# Reading a Helical Minibinder Against a Cation Transporter

## How the starting design sits

The target is a cation transporter from Odoribacter laneus, and the sequence here may be one domain of it. The structures and the binding changes described below are all a computational model's predictions; none of them was observed in an experiment.

Target sequence: MDYVATVYEGGAFATGENSSKPTGGCCEKPAEGVATVCFKAAQMGCGGCVAKVQNNMKTEAGVKNIVCDLPTKSVKIEYDPTVTDVDKLKEGFQKFEYVVTQYYPEENMAYVFFQANQIHCGGCARMVREKIGAEPGVKEVTVCLSTKVVCIAYDAKVSSVEKLVEEFKKFNYEVTECYN

Starting design, a 74-residue minibinder: DLIEILRFMLEVSINKGMSPKNFKKIFKKLLNKFKSKKDIKKAKKILKKEAKKNPSYKEAIEEVIKYLDKKEKA

Predicted complex (target, then binder):
Amino acid sequence: MDYVATVYEGGAFATGENSSKPTGGCCEKPAEGVATVCFKAAQMGCGGCVAKVQNNMKTEAGVKNIVCDLPTKSVKIEYDPTVTDVDKLKEGFQKFEYVVTQYYPEENMAYVFFQANQIHCGGCARMVREKIGAEPGVKEVTVCLSTKVVCIAYDAKVSSVEKLVEEFKKFNYEVTECYN
Amino acid sequence: DLIEILRFMLEVSINKGMSPKNFKKIFKKLLNKFKSKKDIKKAKKILKKEAKKNPSYKEAIEEVIKYLDKKEKA
Repeated sequence: MDYVATVYEGGAFATGENSSKPTGGCCEKPAEGVATVCFKAAQMGCGGCVAKVQNNMKTEAGVKNIVCDLPTKSVKIEYDPTVTDVDKLKEGFQKFEYVVTQYYPEENMAYVFFQANQIHCGGCARMVREKIGAEPGVKEVTVCLSTKVVCIAYDAKVSSVEKLVEEFKKFNYEVTECYN
Repeated sequence: DLIEILRFMLEVSINKGMSPKNFKKIFKKLLNKFKSKKDIKKAKKILKKEAKKNPSYKEAIEEVIKYLDKKEKA
């Protein structure tokens, strides 16, 4: 039955034939399709902390490889995307009281910090993350409720500060860069 | 509150892996908004603490502190 919720989270229709195949068929061996994610783990301050991260995360379902870099406090995880995802990996860190954020090592990532004084609660923050996060080129949206600052990580080849400001205006938000 | 904005921006910039070059640009711009001696002193204290926590940003943070010192003297 194709009657489902209004959401196409699987992306099965948009990605063509392989999206419908891998989800159903235990993808025989997607070794070339192994996904990678990088996290920042600010709590990882020493070699003992690195060992703690490795020992705890290697037992998470779907984790294939873990590389820690202590100077940058980064953790690179290779995982099976048919078994787990980034959100589940974040939950895995929480089991040993680590709070991590996704980290994008590519040099082409741009960052902008907006003051969005119209954000008053978690509901506003979720709406901003959802609407701005759906924009082409936006990789991550981080909202701080106490300062009402929004950090947007985006691909500068696809989006721009001006485009993002215009997107905020569509839902009646007026934002300004924190440093102007 | 400029101090709290500084704390948030430091945390996110470092955790997201912002290049040291972009880090220096953004934080010099932000710190131009710091006018009072009290706020500048607090900002330097916060920056020094972050440099100890994040050695890969130590040099970039030190350049930002030097920039603050020059602006304070001018």

In the modelled complex, the binder's helix 1 lies across target strands, and its helix 2 runs beside target loops. From helix 1, I5 sits on the target's T147 and V149, F8 reaches F113, T142, C144 and V149, M9 touches F113 and Y179, and V12 meets F113 and C151. Further along, K16 forms a salt bridge with the target's E140. M18, in the loop after helix 1, covers Y111 and F113. On helix 2, I26, K29 and K33 gather around Y179, and K33 also hydrogen-bonds to the backbone of C178 and N180.

## Helix 1 and the loop that follows it

Would a design carrying F8M and L30K be a stronger or a weaker candidate for binding the target? Weaker, it seems, by the model's prediction, so the incumbent stays. F8 touches four target residues, while M8 keeps only C144 and V149, losing F113 and T142. On helix 2, L30 has only slight contact with the target, whereas K30 gains a salt bridge with E177, a hydrogen bond to the backbone of C178 and contact with Y179. Those gains don't rescue the pair, perhaps because methionine lacks the broad aromatic ring that F8 offers this greasy patch.

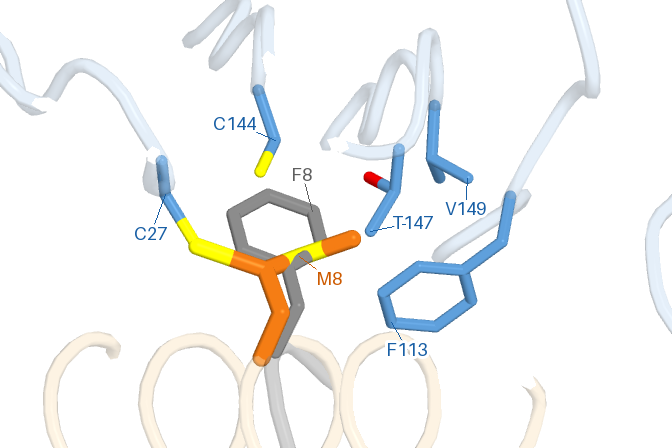
Close-up of F8M, old side chain gray, new one orange and target residues blue, with C27, F113, C144, T147 and V149 drawn. Dashes in these pictures mark polar contacts in a single prediction; the description keeps to bonds found in a majority of the models.

Can you tell how binding shifts, if at all, with G17L and L31A? It isn't predicted to shift, and the incumbent stays. G17, in the loop after helix 1, has no steady target contact; L17 reaches the target's T36, C38 and P105. Position 31 on helix 2 touches nothing before or after. Meanwhile K33 loses its hydrogen bond to the backbone of C178, so gain and loss may roughly cancel.

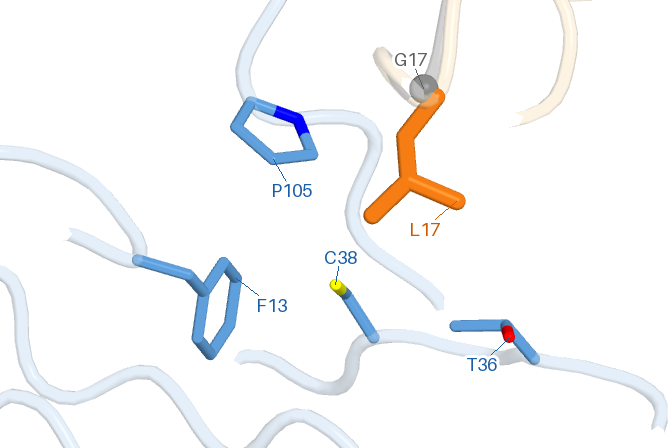
Close-up of G17L with target residues F13, T36, C38 and P105 drawn.

Suppose someone swapped in I5T and L30F. Would that be an upgrade for binding? No, more of a wash, the model predicts, and the incumbent holds. T5 makes only faint contact where I5 rests on the target's T147 and V149. F30, in turn, settles on C178 and Y179, which L30 hardly reaches. The new aromatic contact may make up for the smaller side chain at position 5, though the pair can't be separated.

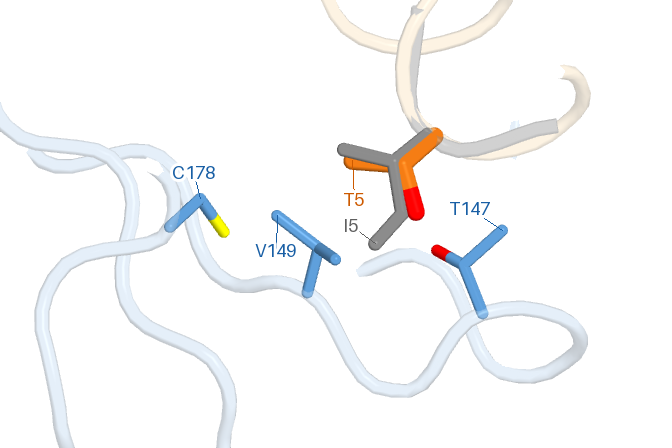
Close-up of I5T with target residues T147, V149 and C178 drawn.

## The start of helix 2, and back along helix 1

Pick the right word for the predicted binding of the design with N22Q and K52R: stronger or weaker? Stronger, and it becomes the new incumbent. N22, near the start of helix 2, has no steady contact with the target, while Q22 lies against Y111. Glutamine's extra length may be what lets it reach. R52, on helix 3, touches the target no more than K52 did, but the two changes came together, so the credit isn't settled.

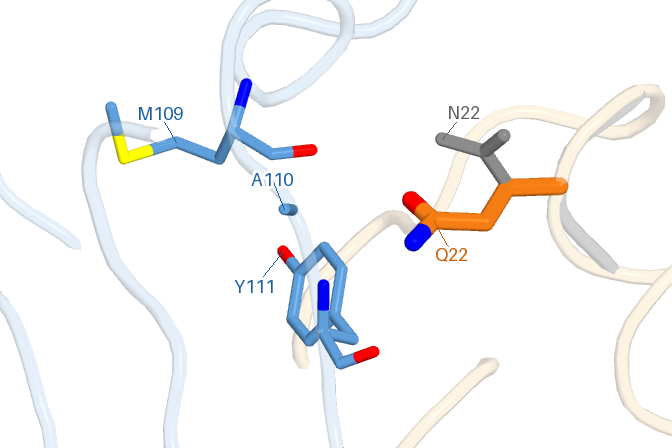
Close-up of N22Q with target residues M109, A110 and Y111 drawn.

Evaluate E4Q with F8L: better binder, worse binder, or equivalent? Worse binder, by prediction, and the incumbent stays. L8 still covers the target's C144 and V149 and adds T147, but gives up T142. Q4 also leans on T147, where E4 has only a light touch, and I5 loses both T147 and V149. Leucine is smaller than phenylalanine and has no ring, which may leave this patch less well filled; the part played by E4Q is unclear.

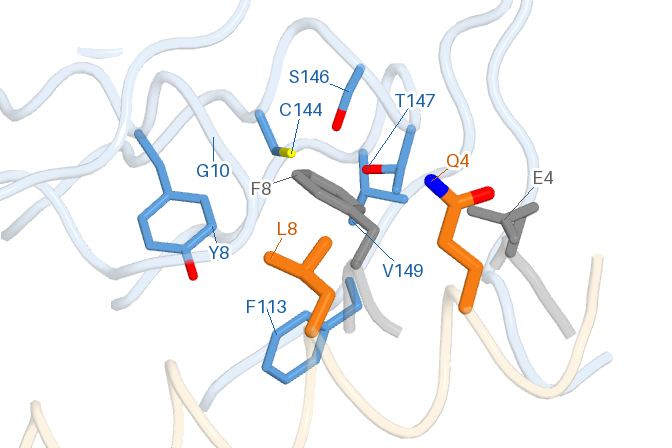
Close-up of F8L and E4Q with target residues Y8, G10, F113, C144, S146, T147 and V149 drawn.

Would I5K plus S56R make a stronger or a weaker candidate? Neither; the two designs are predicted to be equivalent, and the incumbent stays. K5 keeps I5's contact with the target's T147 and V149 and adds a hydrogen bond to Q115. Lysine's long carbon chain can plausibly lie on greasy residues while its charged end meets a polar one. Elsewhere, E4 gains a hydrogen bond to S146, while K33 loses the one to the backbone of C178. At position 56, on helix 4, a slight contact with Q102 and Y104 disappears.

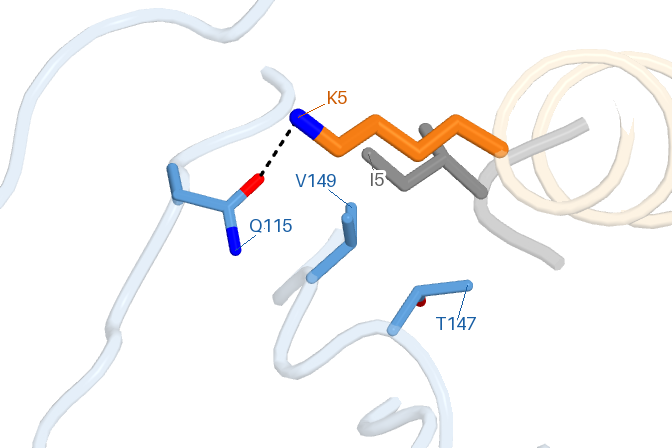
Close-up of I5K with target residues Q115, T147 and V149 drawn.

How does binding shift, if at all, with V12N and K16E? It shifts sharply downward in the prediction, and the incumbent stays. V12 sits on the target's F113 and C151, and K16 touches Y111 and pairs with E140. With both replaced, the model finds no placement it can trust, so there are no new contacts to read. A likely reason is that E16 would put a negative charge near the negative E140, while N12 would put a polar group against greasy surface.

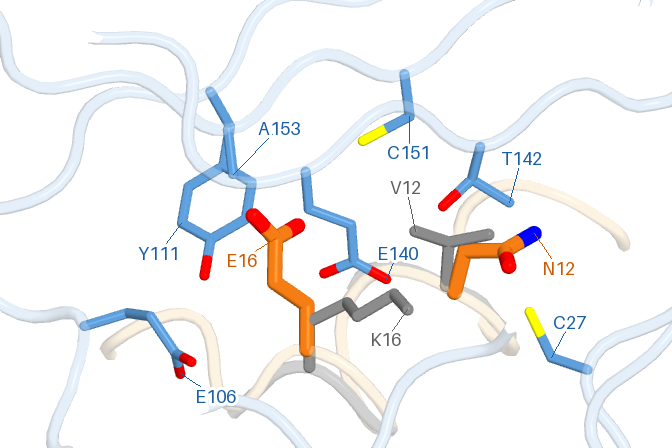
Close-up of K16E and V12N with target residues C27, E106, Y111, E140, T142, C151 and A153 drawn.

## Position 5 and its surroundings

Suppose someone swapped in I5L and N54T. Would that be an upgrade? No, a downgrade, the model predicts, and the incumbent stays. L5 keeps the target's V149 and gains C178, but loses T147, which E4 picks up instead. K33 also loses its hydrogen bond to the backbone of C178. Position 54 has no steady contact either way. Leucine is as greasy as isoleucine, so its different shape may be what matters here.

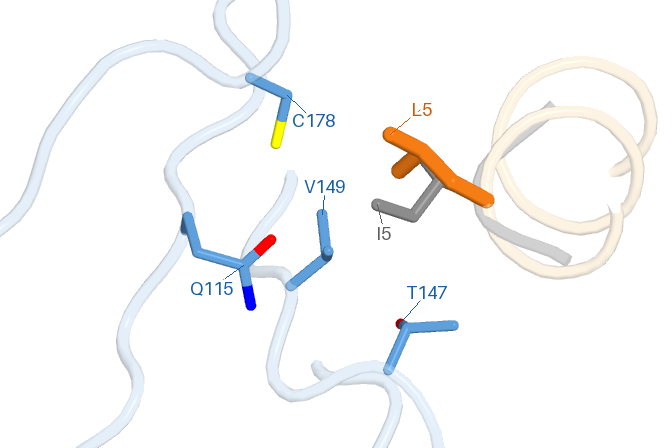
Close-up of I5L with target residues Q115, T147, V149 and C178 drawn.

Which word fits the predicted binding with I5T and L30M: stronger or weaker? Neither; about equal, and the incumbent stays. T5 again has only faint contact with the target's T147, V149 and C178. M30 rests on C178 and Y179, which L30 hardly meets. As before, a fuller contact at position 30 may offset the thinner one at position 5.

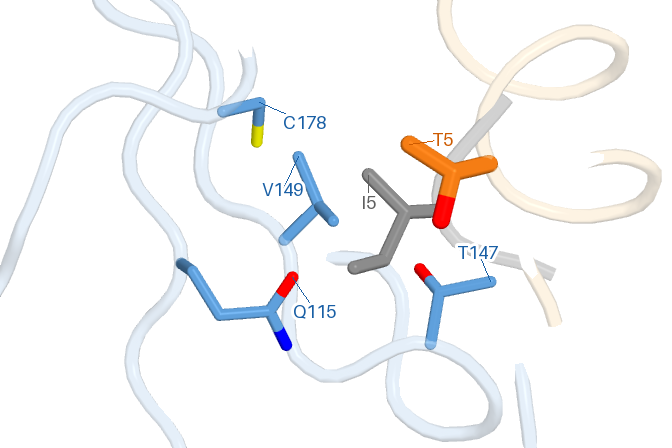
Close-up of I5T with target residues Q115, T147, V149 and C178 drawn.

Evaluate I5W with S13R: better, worse, or equivalent? Worse binder, by prediction, and the incumbent stays. That may surprise, because W5 covers the target's C144, T147, V149 and Y179 and hydrogen-bonds to Y179, while R13 forms salt bridges with E106 and E140. But F8 loses V149, M9 loses Y179 and V12 loses F113. Two much larger side chains may push the helix off contacts it already had.

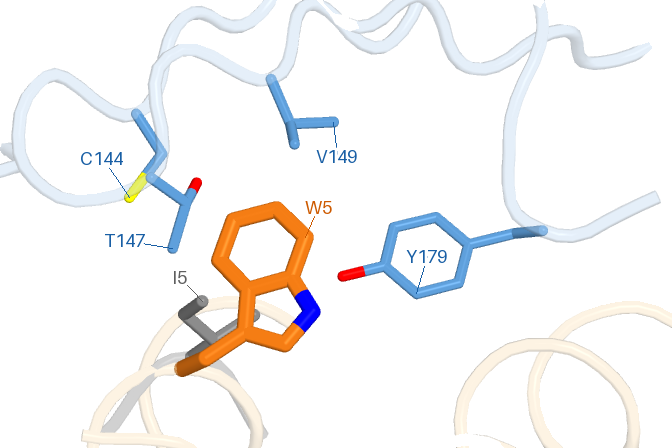
Close-up of I5W with target residues C144, T147, V149 and Y179 drawn.

## The polar edge of helices 1 and 2

Would N15M and Q22Y give a stronger or a weaker candidate? Weaker, it seems, in the model's view, and the incumbent stays. M15 gains contact with the target's P30, where N15 has none that is steady. Y22 keeps Y111, adds A110 and hydrogen-bonds to the backbone of Y111. These contacts look like gains, so they don't explain the result.

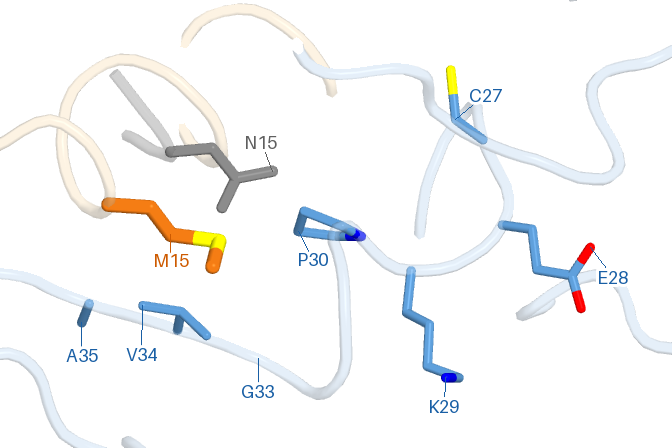
Close-up of N15M with target residues C27, E28, K29, P30, G33, V34 and A35 drawn.

What happens to binding with K16R and K29R? It is predicted to shift upward, and this design becomes the new incumbent. R16 keeps the salt bridge with the target's E140 and the contact with Y111, and its backbone now hydrogen-bonds to Y111. R29 stays on Y179 and adds a hydrogen bond to N180. Nearby, S19 gains a hydrogen bond to E106, and Q22 gains one to the backbone of Y111. Arginine keeps lysine's positive charge and has more groups for hydrogen bonding, which may help, but neither change can be credited alone.

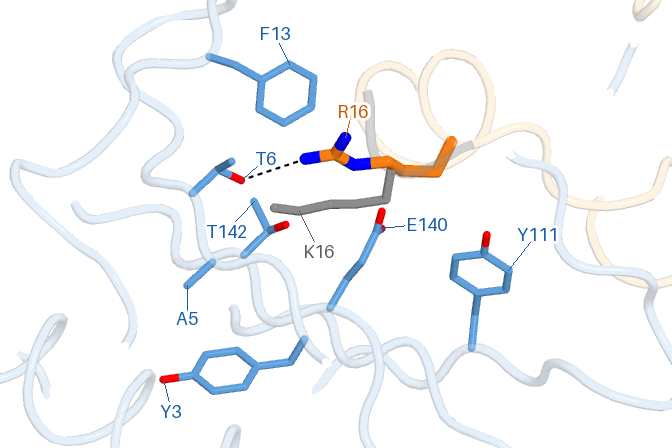
Close-up of K16R with target residues Y3, A5, T6, F13, Y111, E140 and T142 drawn.

## The middle of helix 1 and the turn

Suppose someone swapped in F8R and N15L. An upgrade? No, a large downgrade by prediction, and the incumbent stays. F8 covers the target's F113, T142, C144 and V149, while N15 has no steady contact. The variant gets no pose the model can stand behind. Putting a charged arginine in place of a phenylalanine on a mostly greasy patch is the likelier trouble, though N15L came with it.

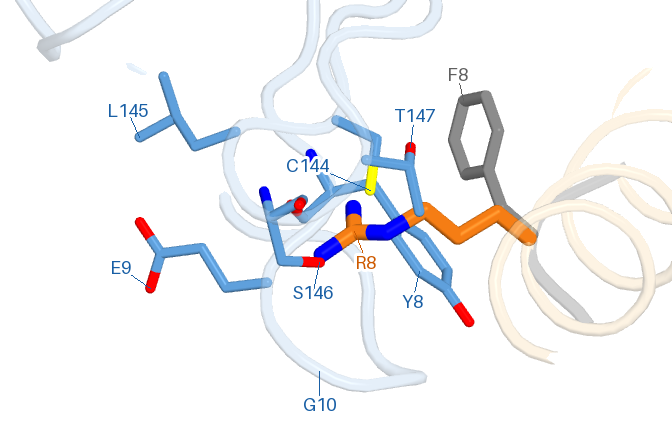
Close-up of F8R with target residues Y8, E9, G10, C144, L145, S146 and T147 drawn.

Stronger or weaker: which suits the predicted binding with G17R and Q22M? Weaker, and the incumbent stays. R17 gains the target's T36, where G17 only grazes Y103. Q22 rests on Y111 and hydrogen-bonds to its backbone; M22 keeps just traces of contact with M109, A110 and Y111. Methionine's side chain is a poor hydrogen-bonding partner, which may account for part of the loss.

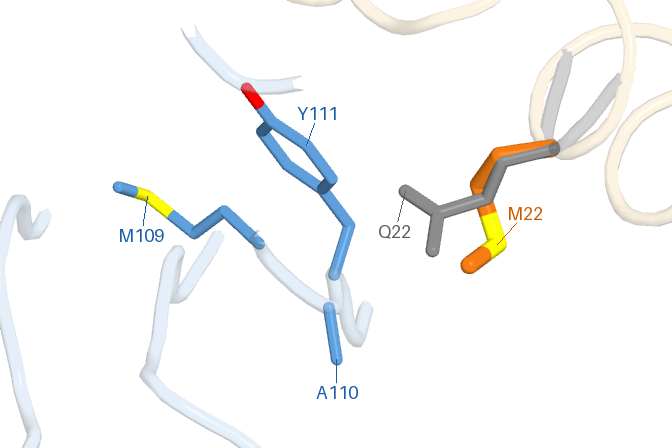
Close-up of Q22M with target residues M109, A110 and Y111 drawn.

Evaluate M9R with S13R: better, worse, or equivalent? Worse binder by a wide margin, the model predicts, and the incumbent stays. M9 lies on the target's F113 and Y179, and S13 only brushes F113. With two arginines there, the model can't place the binder with confidence. Extra positive charge in a largely greasy stretch may be the cause, with the two changes unseparated.

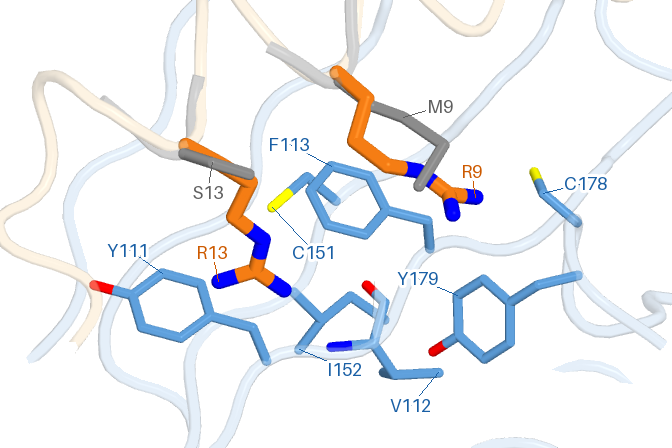
Close-up of M9R and S13R with target residues Y111, V112, F113, C151, I152, C178 and Y179 drawn.

The best design is therefore the one that joined N22Q and K52R with K16R and K29R. It is predicted to bind far better than the starting design.

Final design: DLIEILRFMLEVSINRGMSPKQFKKIFKRLLNKFKSKKDIKKAKKILKKEARKNPSYKEAIEEVIKYLDKKEKA

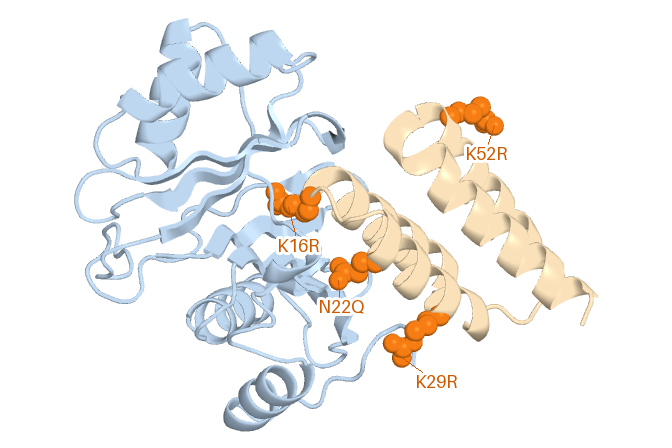
The whole final complex, target pale blue and binder pale orange, with the side chains that differ from the start shown as orange spheres.

## What this target wants from a binder

The predictions favor a greasy face on helix 1, set against the target's F113, C144, V149 and C151. F8 is its centre: methionine, leucine and arginine all fare worse there, each alongside another change, so a phenylalanine looks best. M9 and V12 are best kept greasy, since the pairs that put arginine or asparagine there fall far behind. Position 5 is more forgiving: threonine and lysine come out level in their pairs, while leucine and tryptophan fall behind in theirs.

Around that face, the predictions favor positive charge at position 16, facing the target's E140, and at position 29, beside Y179 and N180. Arginine at both did well as a pair, and a design with glutamate at 16 did very badly. Position 22 seems to suit glutamine, which reaches Y111; tyrosine and methionine both rank lower, again in pairs.

What to avoid is charge or polarity in the middle of the greasy face, a negative charge facing E140, and the assumption that more contact means better binding. Several variants gain contacts and are still predicted to bind less well.